The target was RHINO, from the melanogaster subgroup, possibly a single domain of it: GSTKPFGVNRGLDLDKILHCYQMNDDLFMFVTWKGCSSIDAVHINDIKEAYPLQIIKYFESLRIIVPKGSGSGSGSGS

The starting binder was this nanobody, numbered sequentially along its chain: DVQLQASGGGSVQAGGSLRLSCVASQNISRFMMMGWYRQVPGSQRERVALIVDDIKSYAGSVEGRFTISRDNAKNSIYLQMNNLKPEDSAVYYCRALSSRDYWGQGTQVTVSS

Every structure and every effect on binding here was a computed prediction, presumably a reasonable guess, but never measured.

The first variant was S29Q+F31W+V52G. Binder S29 had hydrogen-bonded to target D25, F31 had grazed target Q22, and V52 had rested against target I56 and F59. The predicted binding verdict: much worsened. No reliable pose emerged. Glycine may have emptied a hydrophobic contact, though the edits were not separated.

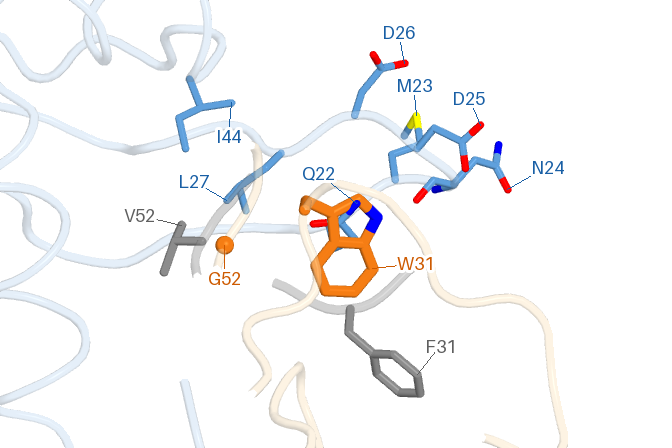
V52G and F31W on the parent's pose near target Q22, L27 and I44, with old side chains gray, new ones orange and target residues blue. Here and below, any dashes link polar atoms that lie close in one sampled model; the text goes by what most predictions agree on, which may be fewer bonds.

Next came S29K+R30S+F31L in CDR1, where S29 had bonded to target D25 and the other two had brushed target Q22. This was flagged as a possible affinity gain, and it became the parent sequence. K29 lay against target D25, binder N27 gained a hydrogen bond to that aspartate, and binder D101 gained one to the backbone of target I65. Lysine plausibly suited its acidic neighbor, but no single edit could claim the credit.

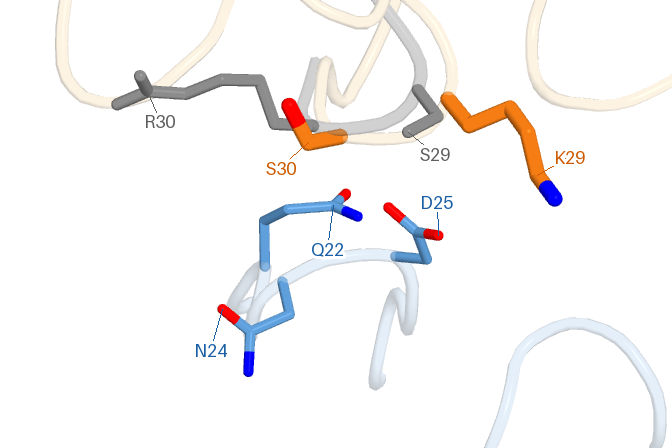
S29K and R30S beside target Q22, N24 and D25.

N27D+K29A+L97F changed both partners of target D25, along with L97 in CDR3, which had leaned on target F59. As a result, much predicted affinity was lost. F97 reached target F59 and L62, but A29 kept only faint contact and D27 sat close to target D25. Repulsion between those aspartates probably contributed.

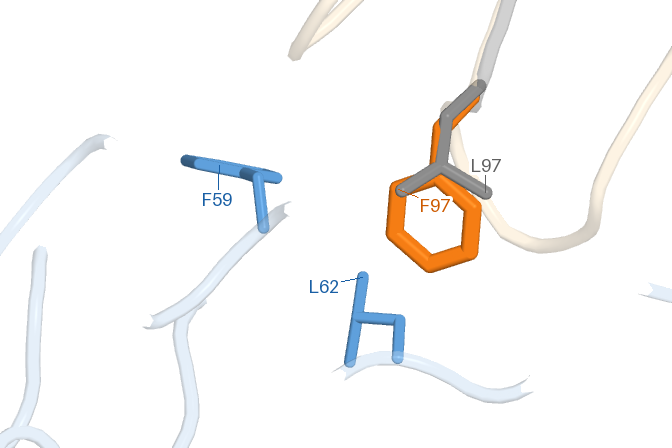
L97F beside target F59 and L62.

S57H replaced a CDR2 serine that had touched target I56 and hydrogen-bonded to target E60. This variant's modelled binding fell far below the parent's. It could not be placed with confidence, perhaps because a ring did not fit so close to the target helix.

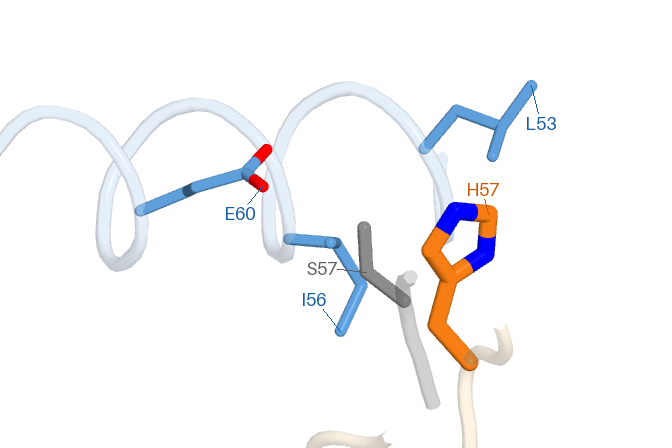
S57H beside target L53, I56 and E60.

L97V shortened the side chain resting on target F59. Carrying it, the binder was expected to attach less firmly. V97 only skimmed target L62, and although binder R95 gained a backbone bond to target R63, D101 let go of target I65. Valine was probably too short to reach the aromatic ring.

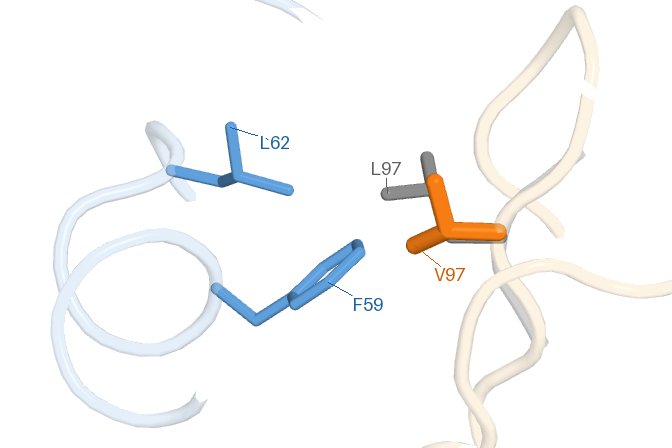
L97V beside target F59 and L62.

K29S+V52I+S57Y altered the lysine at target D25, the valine at target I56 and F59, and the serine bonded to target E60. The computed verdict on binding: much worsened. No dependable pose was found, and a bulky residue at binder position 57 was again a suspect.

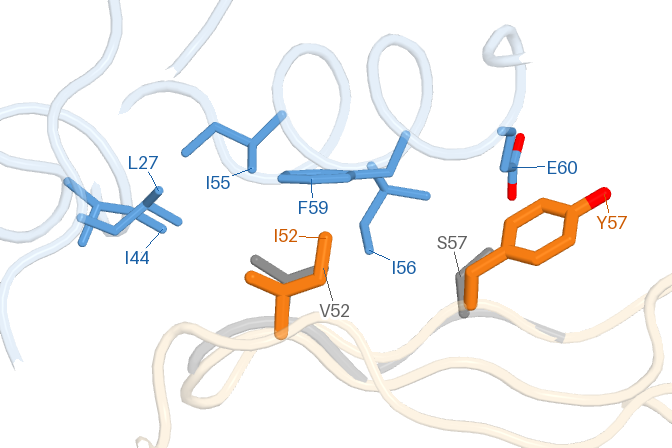
V52I and S57Y on the parent's pose near target I56, F59 and E60.

K29S+V52I+S98G repeated two of those edits and changed a CDR3 serine that had no lasting target contact. It was flagged as a possible affinity loss. S29 bonded to target D25 while binder N27 stopped doing so, and I52 touched target F59 but not I56. The milder setback fitted the idea that tyrosine had added to the previous one.

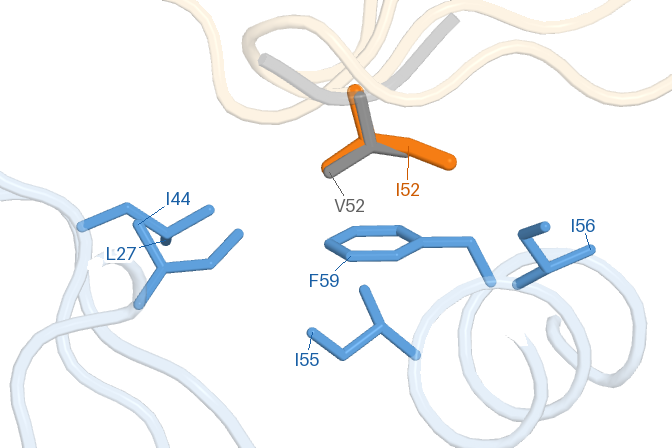
V52I beside target I55, I56 and F59.

D54R reversed the charge of a CDR2 residue salt-bridged to target K48. As a result, predicted affinity was lost. R54 found no stable partner, the pose shifted, and binder M32 left target C20 and Q22. The target lysine presumably favored an acid opposite it.

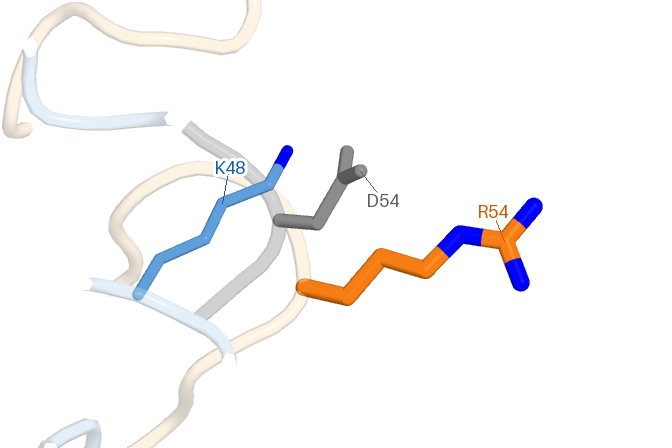
D54R beside target K48.

I55L reshaped a CDR2 side chain nestled among the target's helical residues K48, P52, I55 and I56. In predicted binding this variant outperformed the parent sequence, and replaced it. Leucine kept all those contacts except target K48. The contacts did not explain the gain, though the different branching may have fitted more comfortably.

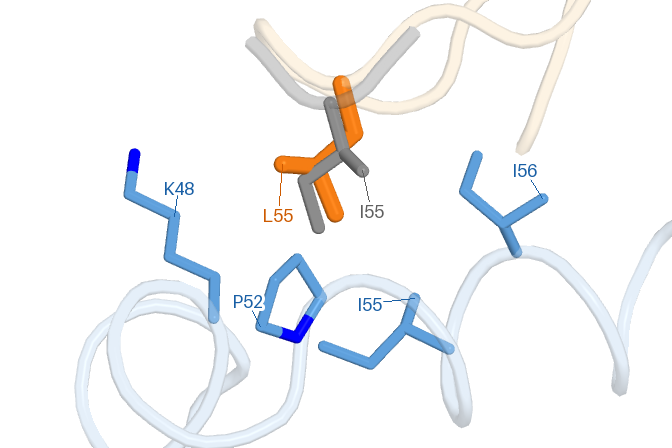
Binder I55L beside target K48, P52, I55 and I56.

N27Y+S57R+L97I changed the residues hydrogen-bonded to target D25 and E60, and the leucine on target F59. Carrying these edits, the binder was predicted to hold far less firmly. R57 formed a salt bridge with target E60, but Y27 and I97 hardly met their partners. Those losses may have outweighed any benefit from the new charge pair.

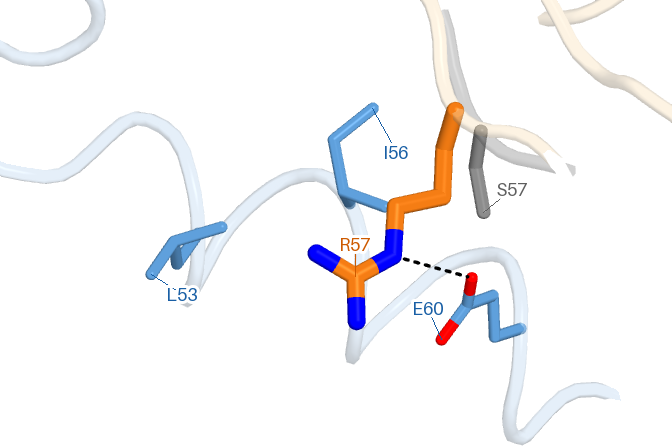
S57R beside target L53, I56 and E60.

R95Y replaced a CDR3 arginine that had lain against target I64. The predicted binding verdict: much worsened. Y95 met target R63 instead, and the pose moved, breaking CDR1's hydrogen bonds to target Q22 and D25 and parting binder L97 from target F59. In this background, the rigid ring apparently could not follow arginine's path.

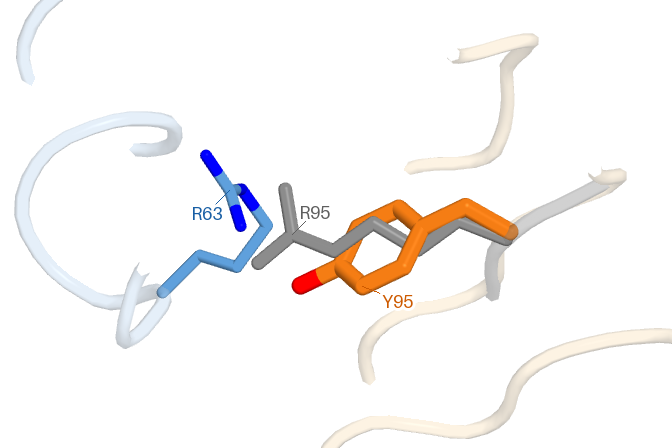
R95Y beside target R63, with the old binder laid onto the new pose.

M33I+L97R+D101G altered two partners of target F59 and the aspartate bonded to the backbone of target I65. The flag was a possible affinity loss. I33 still met target F59, but R97 made only glancing contacts and G101 none that lasted. A charge beside a hydrophobic surface and the missing hydrogen bond were both plausible costs.

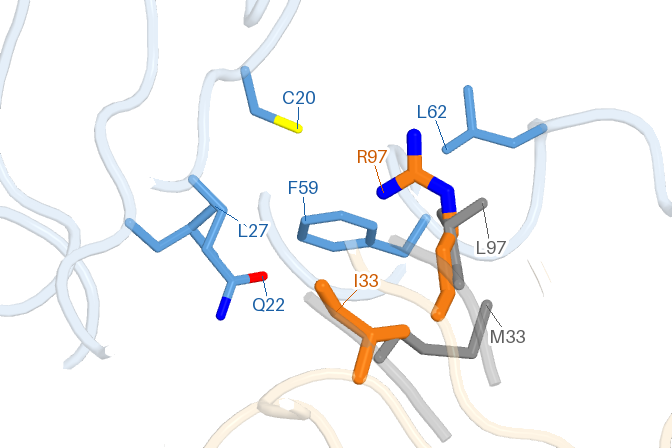
L97R and M33I near target C20, Q22, F59 and L62.

K29S+L55I+S98G changed the lysine at target Q22 and D25, the leucine at target P52, I55 and I56, and the unengaged CDR3 serine. As a result, computed affinity dropped sharply. S29 bonded to target D25, binder N27 lost that bond, and isoleucine regained target K48. Undoing the earlier I55L gain probably explained part of the drop.

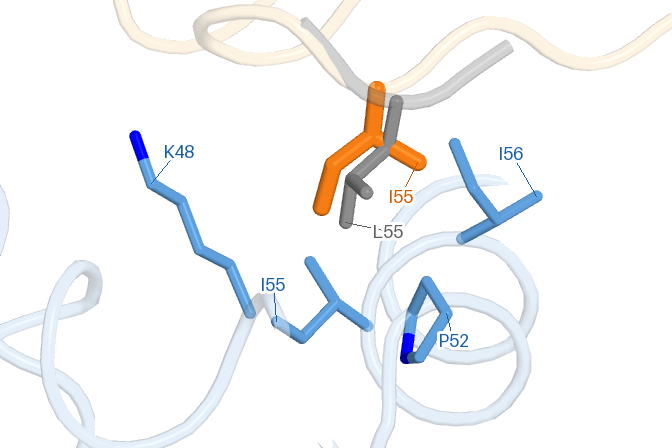
Binder L55I beside target K48, P52, I55 and I56.

V52I+R95Y+S98G changed the valine on target F59, the arginine on target I64, and that same serine. This variant's predicted binding surpassed the parent's, and all three edits were carried forward. I52 stayed on target F59, and this time Y95 stayed on target I64, although binder R47 lost its salt bridge to target E60. The contacts offered no clear explanation. Since R95Y alone had fared badly, one or both companions presumably accommodated it, perhaps through glycine loosening CDR3.

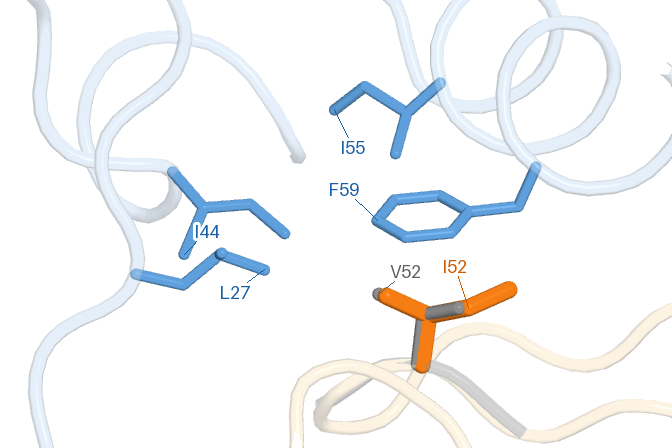
V52I beside target L27, I44, I55 and F59.

D53S+L55Y+S57I edited CDR2 at a salt bridge to target K48, the hydrophobic contact around target P52, and the hydrogen bond to target E60. With these edits, the binder was expected to attach far less firmly. No trustworthy pose remained, possibly because polar anchors were removed just as bulk was added.

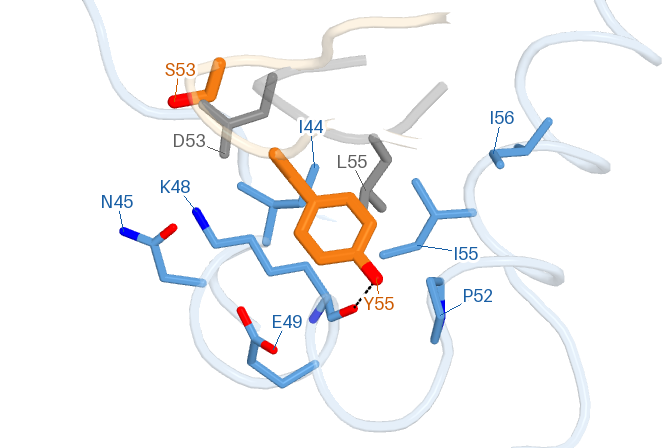
L55Y and D53S near target K48, P52, I55 and I56.

L50I changed a CDR2 leucine that had sat against target E60. The modelled binding verdict: steady, so the parent sequence stayed. I50 only brushed target F59 and E60, suggesting that leucine's closer contact mattered little.

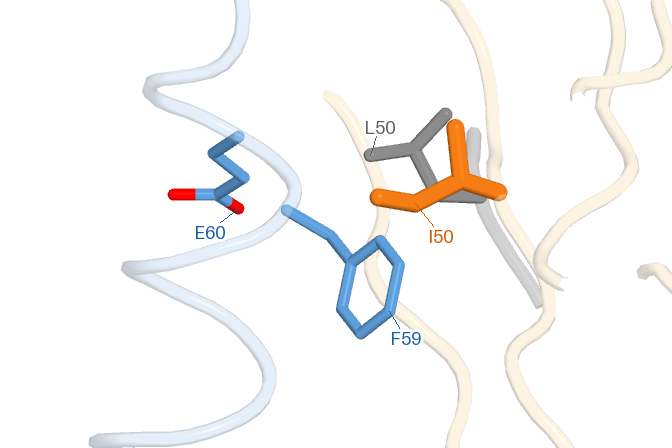
L50I beside target F59 and E60.

N27W+S30D+L55V replaced the asparagine bonded to target D25, a serine lightly touching the same loop, and the leucine at target P52, I55 and I56. It was flagged as a possible large affinity loss. The pose was too uncertain to read, but a lost hydrogen bond, an acid near target D25 and a shorter hydrophobic side chain could each have contributed.

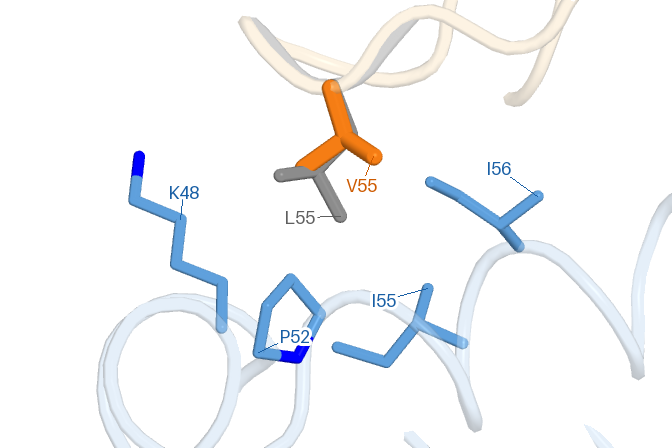
L55V on the parent's pose near target K48, P52, I55 and I56.

The best design overall therefore carried S29K+R30S+F31L+V52I+I55L+R95Y+S98G. It had a confidently modelled interface and was predicted to bind far better than the start.

Its sequence was: DVQLQASGGGSVQAGGSLRLSCVASQNIKSLMMMGWYRQVPGSQRERVALIIDDLKSYAGSVEGRFTISRDNAKNSIYLQMNNLKPEDSAVYYCYALGSRDYWGQGTQVTVSS

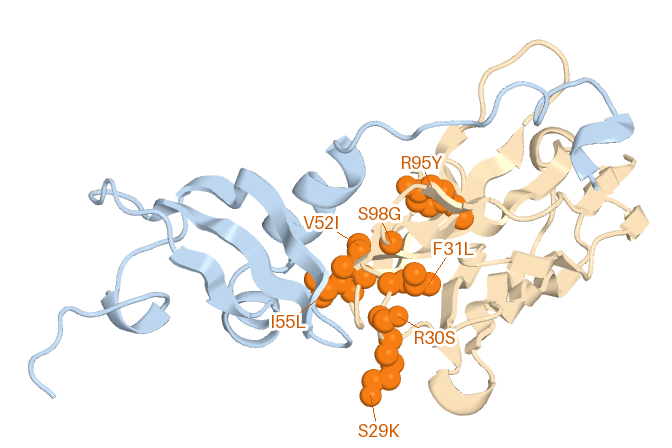
The whole final complex, with the target pale blue, the binder pale orange and side chains that differ from the start as orange spheres.

So what did this target want from a binder? The predictions favored hydrophobic side chains of fitting size and shape: binder L55 against target P52, I55 and I56, and binder M33, I52 and L97 around target F59. Along target I64 to P67, binder Y37, R45, Y95 and W103 supplied contact surface, while D101 and W103 hydrogen-bonded to the backbone of target I65. Around these, the predictions favored matched polar partners: binder N27 and K29 for target D25, binder D53 and D54 for target K48, and the small binder S57 for target E60.

They disfavored a positive charge at binder position 54, valine at 97, and tyrosine at 95 without its companion edits. Every variant that enlarged binder S57, replaced N27, K29 or L97, or put an acid near target D25 was also predicted to bind worse, although most of those edits were tried only in combination.